# Interface variants of a minibinder against an Imm61 family immunity protein

## The starting design and its placement

The starting design was a 66-residue, four-helix minibinder, modelled with helices 1, 3 and 4 and two connecting loops set against an Imm61 family immunity protein from Actinomycetes. All structures and effects came from comparing computed predictions, and none was measured.

Target sequence: MSIMDELVAYASESGAQVAETPGGYSMTWNGGFYSHHLWRADDEWLYGYSERGDERIPTMWSTHDQIVYKWAVSRIALDAREARELPQIILPAAIETLGVGWGLVQQTPLTGSLSLEGEQIPMSLRTTFPRCRSLVEFSHLIRLPYDEVLASYRAPDGSPRLGSFLAW

Starting design: MTLLEQFAKKQPMDEPDLKIHQVVLDMLKNGASDEEVFSRLRRDFPEFDEARVILVVLKQEVRLER

Here is the predicted structure of the unmutated complex.
Amino acid sequence: MSIMDELVAYASESGAQVAETPGGYSMTWNGGFYSHHLWRADDEWLYGYSERGDERIPTMWSTHDQIVYKWAVSRIALDAREARELPQIILPAAIETLGVGWGLVQQTPLTGSLSLEGEQIPMSLRTTFPRCRSLVEFSHLIRLPYDEVLASYRAPDGSPRLGSFLAW
Amino acid sequence: MTLLEQFAKKQPMDEPDLKIHQVVLDMLKNGASDEEVFSRLRRDFPEFDEARVILVVLKQEVRLER
């Protein structure tokens, strides 16, 4: 089973309507106007969103699938945890919370990547400089194994890795 | 402590962030839909890239305050 299929299954078991799309899937809760998308195009994996009737917009993409899926879990879980009436998991987003050795690389006014020990991570995330809150959030997930990220977002208490970030 | 206050402990907020949070909260208390909130945020605060997180948290606060 692919990681994409596993993440779509998480959304589906949490009440999402799933539809096939070019290269991937869309996931929508309760007929909402906002849909999550996972897909592959060329040699990249992509996560993004669409609003009712509009073309999907990528927000995270990488040549490395686990990078994209870690981010995708954190975004999909906002709706999945809401649907299950679970406390949200809220990651630190202040730039001061970056760990030692981690940095931020602006690619365009609206995209950037993380760096580690001066080496740029092969990723792009839509975020807004200089605050880049989404990129700072991702810095707290990127070091974790994907299976632990997924398990933590699925767990009511955020175990094994994200319990300290429960909103309440 | 409100959910907004708990959120603020996790994600420290400056004055522009506080304004954005208050706008969303006021809209939700007045019955605005998710779409209306997103449209407002894209129009008036295009530099803010955490709209989905705020929306979900503040919807929970409004629900719990019932």

Binder helix 1 lay against target I90 and W168, and helix 3 against target F33 and Y34. Helix 4 ran past target L78, D79 and E82. Acidic residues in the binder's loops and at the start of helix 2 faced the target stretch from T127 to S134.

Each mutant was made from, and compared with, the best design so far, termed the incumbent. Residues belong to the binder unless assigned to the target.

## The arginine pair and the aromatic patch

D17K reversed a charge in helix 2 that had formed salt bridges with target R131 and R133. In this mutant, predicted recognition of the target was poorer than in the incumbent. K17 lay near target R133, so repulsion had probably replaced attraction.

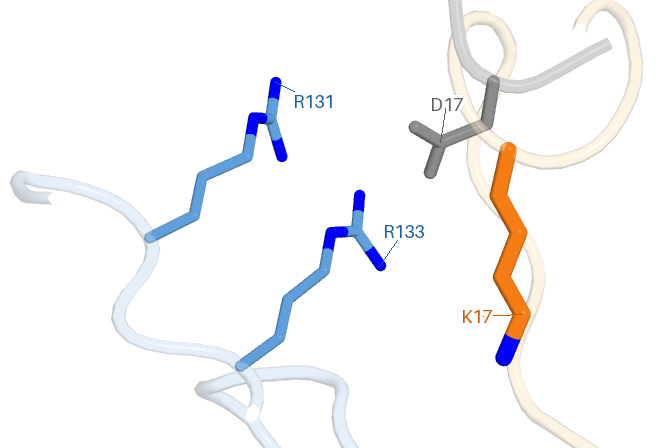
D17K beside target R131 and R133, with the old side chain gray, the new one orange and target residues blue. The close-ups each come from a single predicted structure, whose polar contacts are dashed; only those that persist from model to model count as bonds in the text.

F38I removed a helix 3 ring that had rested on target F33 and Y34. The mutant was predicted to bind far worse. It could not be placed reliably on the target, suggesting that a short, branched side chain was a poor substitute for a flat ring among aromatic neighbours.

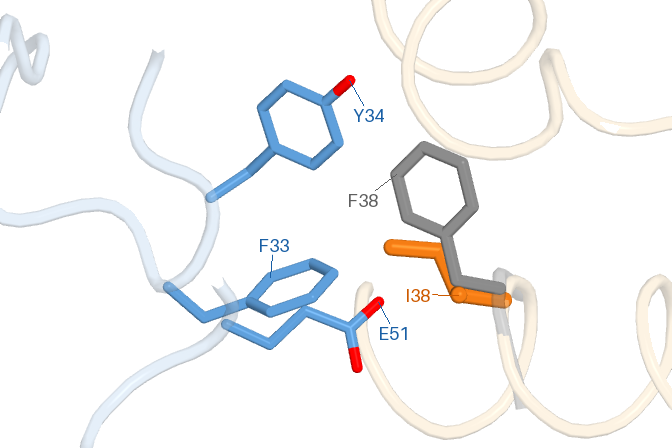
F38I laid onto the earlier design's pose, with target F33, Y34 and E51.

R52Y replaced a helix 4 arginine that had touched target Y34 and L78 and paired with target D79. With R52Y in place, the modelled binder outbound the incumbent by a wide margin, and the change was kept. Y52 met target F33 and Y34 and hydrogen-bonded to target D79, while F38 gained contact with target Y49 and E51. Tyrosine plausibly extended the aromatic cluster while still giving the carboxylate a partner.

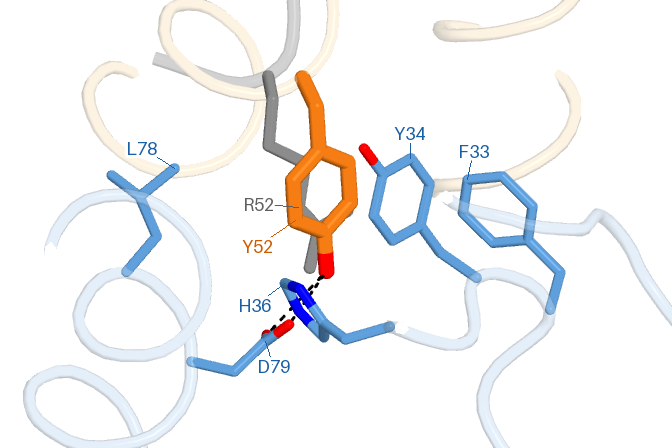
R52Y with target F33, Y34, H36, L78 and D79.

## The acidic loop and the start of helix 4

D49E lengthened a loop residue that had hydrogen-bonded to target T127 and S134 and to the backbone of target T128. The change left predicted affinity about the same and was not kept. E49 preserved those bonds and also reached the backbone of target R133 and S134, so the site apparently accepted a carboxylate at either length.

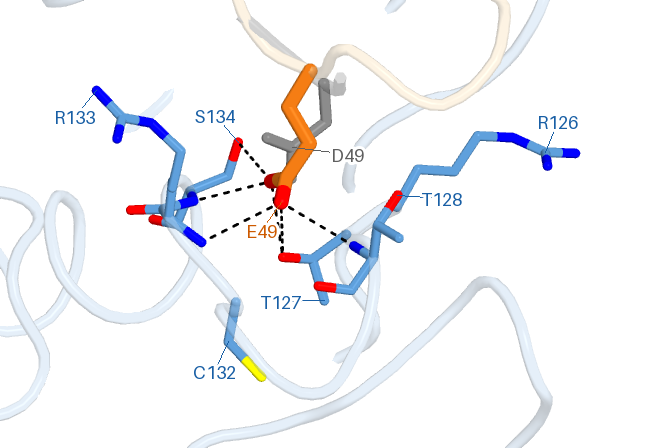
D49E with target R126, T127, T128, C132, R133 and S134.

D49N put a neutral amide into the same network. In this mutant, computed recognition was far poorer than in the incumbent. N49 made backbone-mediated bonds to target T127 and T128 but lost the bond to target S134, and E50 parted from target R75. The site probably favored a charged group with two accepting oxygens.

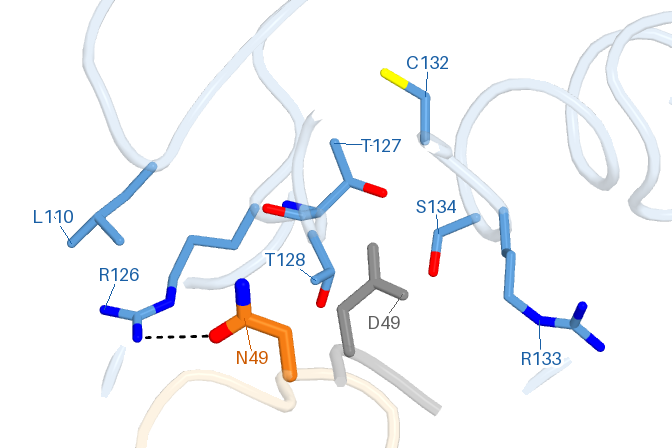
D49N with target residues including T127, T128, R133 and S134.

Q6K, E50D and Y52H were introduced together. Q6 had grazed target A167 and W168, E50 had paired with target R75 and touched target R133, and Y52 had linked the aromatic patch to target D79. The mutant was predicted to bind worse. K6 only skimmed target A167, and D50 paired with target R133. H52 still bonded to target D79 but missed target F33. Reduced aromatic packing may have contributed, although no change was isolated.

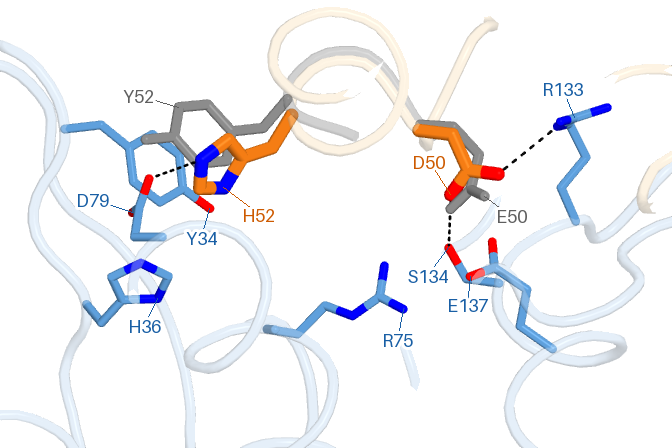
E50D and Y52H with target Y34, H36, R75, D79, R133, S134 and E137.

Y52L removed the ring that met target F33 and Y34, along with the hydroxyl facing target D79. With leucine in place, the modelled binder fell far short of the incumbent. L52 touched target Y34 and L78 but neither target F33 nor D79, suggesting that hydrophobic bulk alone was insufficient.

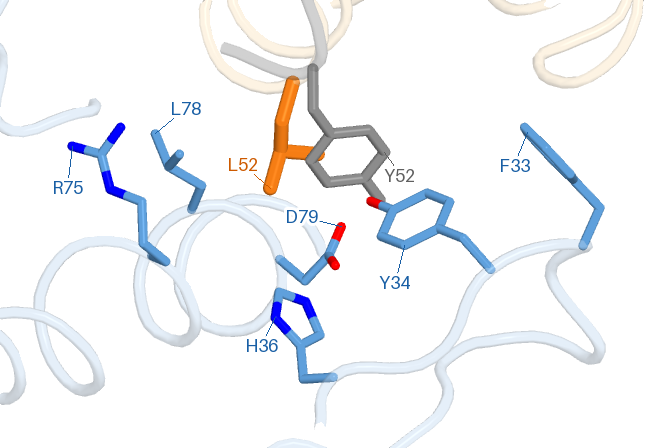
Y52L with target F33, Y34, H36, R75, L78 and D79.

E50D alone shortened the loop residue that had paired with target R75, beside target R133 and E137. It made the binder stickier in the prediction and was carried forward. D50 formed a salt bridge with target R133 while remaining near target E137, and the contacts of Q11 and P12 shifted. The shorter side chain may simply have fitted better. This result pointed to Q6K, Y52H or both as the liability in the earlier combination.

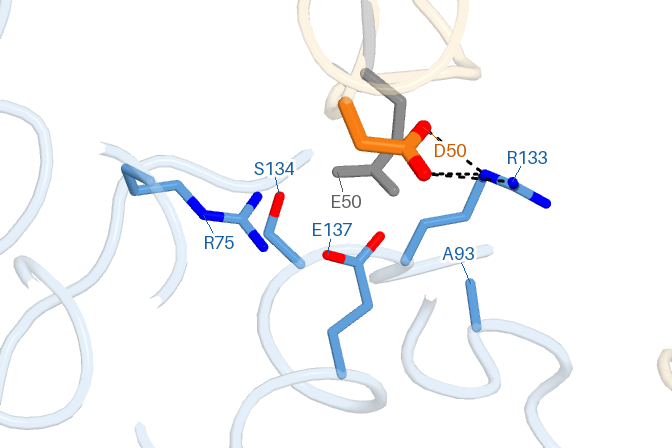
E50D with target R75, A93, R133, S134 and E137.

## The target's C terminus and the surrounding binder helices

E61I replaced a helix 4 glutamate that had only brushed target W168. Predicted recognition was far poorer than in the incumbent. No dependable binding arrangement emerged, and the slight original contact did not explain the loss.

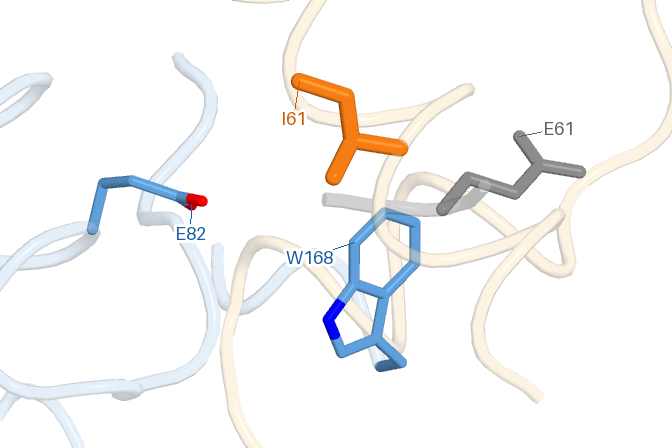
E61I laid onto the earlier design's pose, with target E82 and W168.

E61I was next combined with V24G in helix 2 and A51V in helix 4, both at positions without persistent target contact. This mutant was predicted to bind better and became the incumbent. I61 rested against target W168, and F7, P12 and V53 gained contact with target A167, E96 and I90, respectively. G24 and V51 stayed off the interface. One or both may have adjusted the helix packing to accommodate I61, but their contributions were not separated.

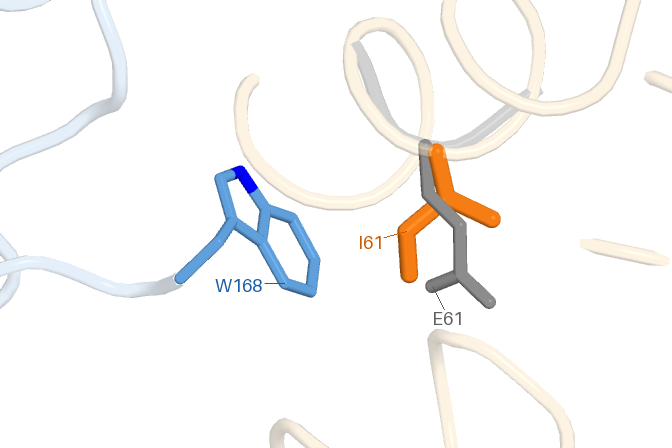
E61I with target W168.

L3F, E47K and D50G altered residues that had touched target W168, R131 and R133, respectively. With all three in place, the modelled binder roughly matched the incumbent, which was retained. F3 still met target W168, whereas K47 and G50 made only glancing contacts. The salt bridge from position 50 thus seemed dispensable here, perhaps offset by one gained between D17 and target R131.

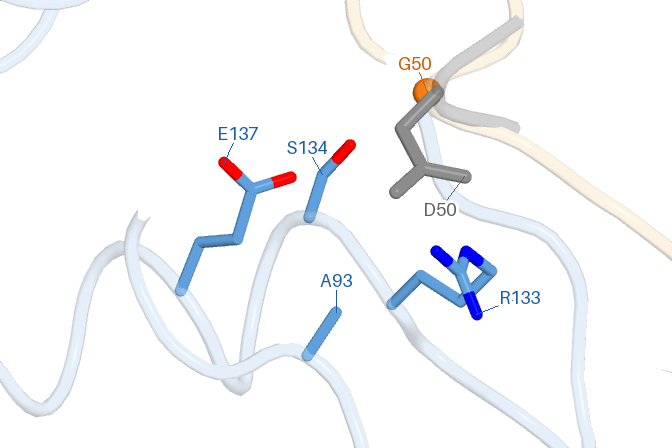
D50G with target A93, R133, S134 and E137.

E35F replaced a helix 3 glutamate that had touched target F33 and formed a salt bridge with target R52, close to target E51. The change greatly weakened predicted binding. F35 kept only the contact with target F33, and the lost charge pair probably outweighed any relief of repulsion from target E51.

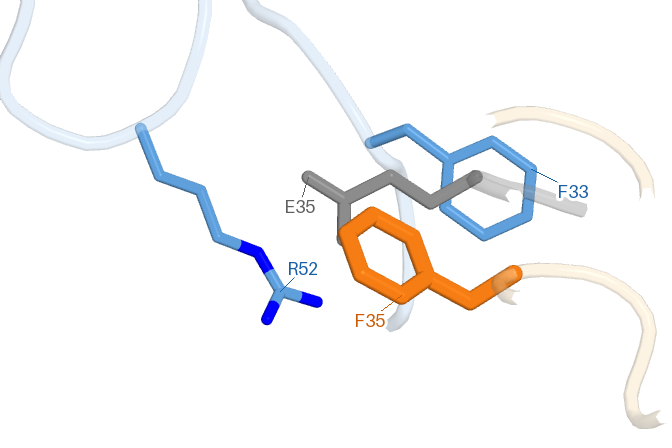
E35F with target F33 and R52.

V57T introduced a hydroxyl at a helix 4 position that had leaned on target I90. Computed recognition was about equal to the incumbent's, and valine stayed. T57 touched target W168 instead, its similar size presumably easing the exchange.

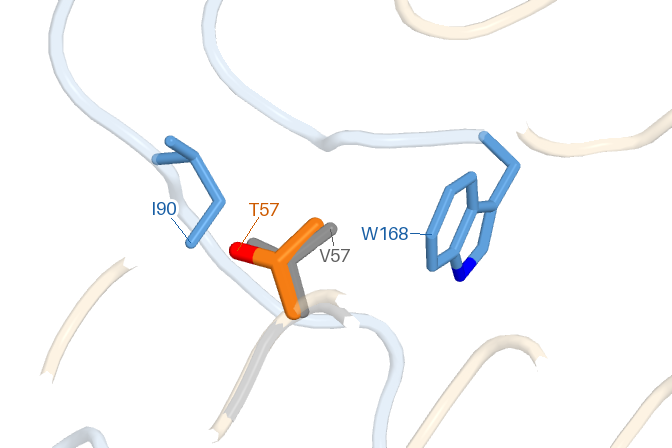
V57T with target I90 and W168.

L3K placed a charge in helix 1 where leucine had lain against target W168. The mutant was predicted to bind about equally and was set aside. K3 maintained the contact, probably through the hydrocarbon part of its side chain.

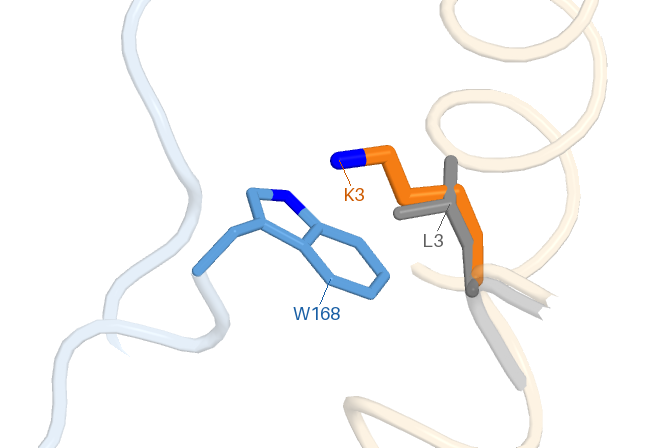
L3K with target W168.

## Helix 2 and the interface loops

K29R exchanged basic residues at a helix 2 position with no lasting target contact. With arginine in place, the modelled binder was on a par with the incumbent and did not replace it. R29 likewise stayed clear of the target, which probably explained the result.

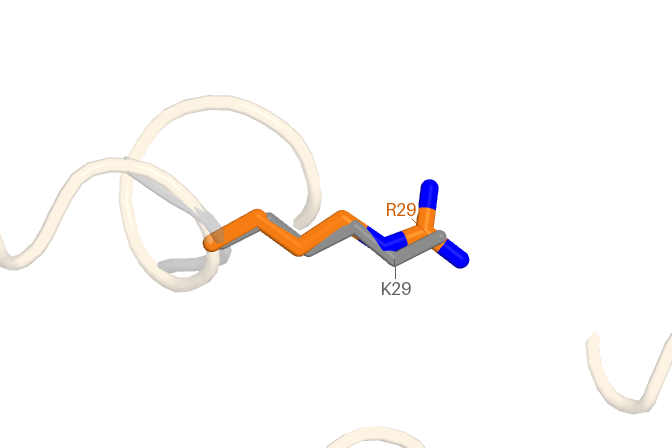
K29R, with no target residue near enough to be drawn.

K9E, M13F and P16A were made together. Of the original residues, only P16 had consistently touched the target, at target R131. The changes left the binder no more or less sticky in the prediction and were not kept. A16 merely grazed that arginine, and E9 and F13 found no stable partner, consistent with peripheral roles.

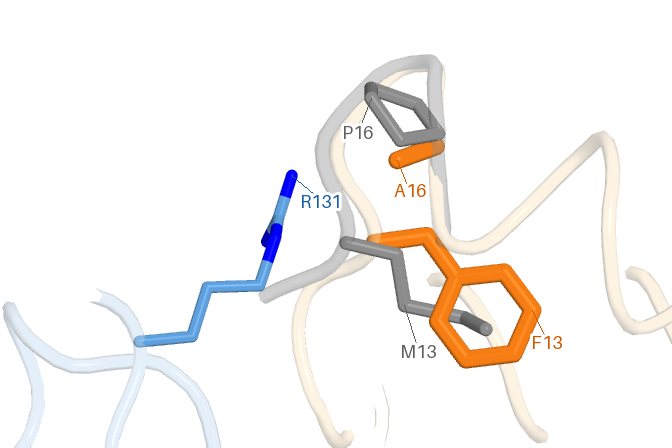
P16A and M13F with target R131.

D49E was tested again in the current incumbent, where D49 bonded to target T127, T128 and S134. Predicted recognition was again about equal, and aspartate stayed. E49 added a bond to the backbone of target R133, a gain possibly offset by the cost of ordering a longer side chain.

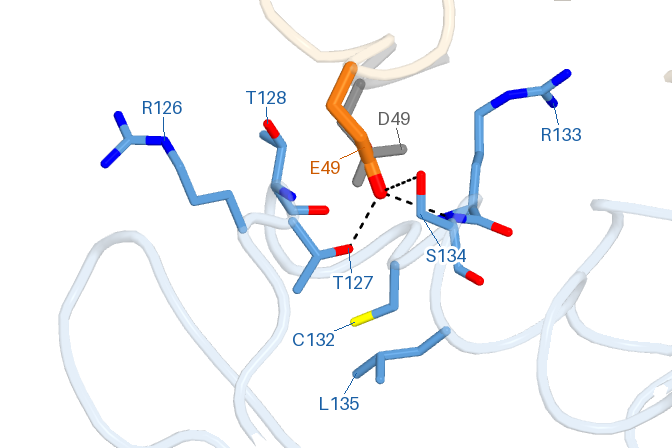
D49E with target R126, T127, T128, C132, R133, S134 and L135.

## The whole interface

The best design carried V24G, E50D, A51V, R52Y and E61I, and was predicted to bind far better than the starting design.

Final design: MTLLEQFAKKQPMDEPDLKIHQVGLDMLKNGASDEEVFSRLRRDFPEFDDVYVILVVLKQIVRLER

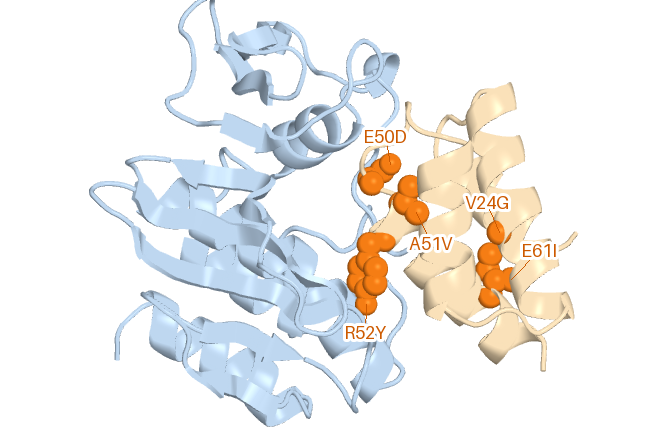
The final complex, with the target pale blue, the binder pale orange and side chains that differ from the start as orange spheres.

The predictions favored aromatic residues against target F33 and Y34: phenylalanine at binder position 38, and at 52 a tyrosine that also bonded to target D79. They favored carboxylates at 17 facing target R133, at 35 facing target R52, and at 49, where aspartate or glutamate could engage target T127, T128 and S134. At 50, aspartate was preferred to glutamate, although glycine was tolerated in one combination. Positions 3, 29 and 57 accepted the substitutions tried, as did 9, 13 and 16 jointly.

The predictions argued against a positive charge at 17, a neutral amide at 49, phenylalanine at 35, and aliphatic replacements for the rings at 38 and 52. Isoleucine at 61, against target W168, was favored only in the company of V24G and A51V.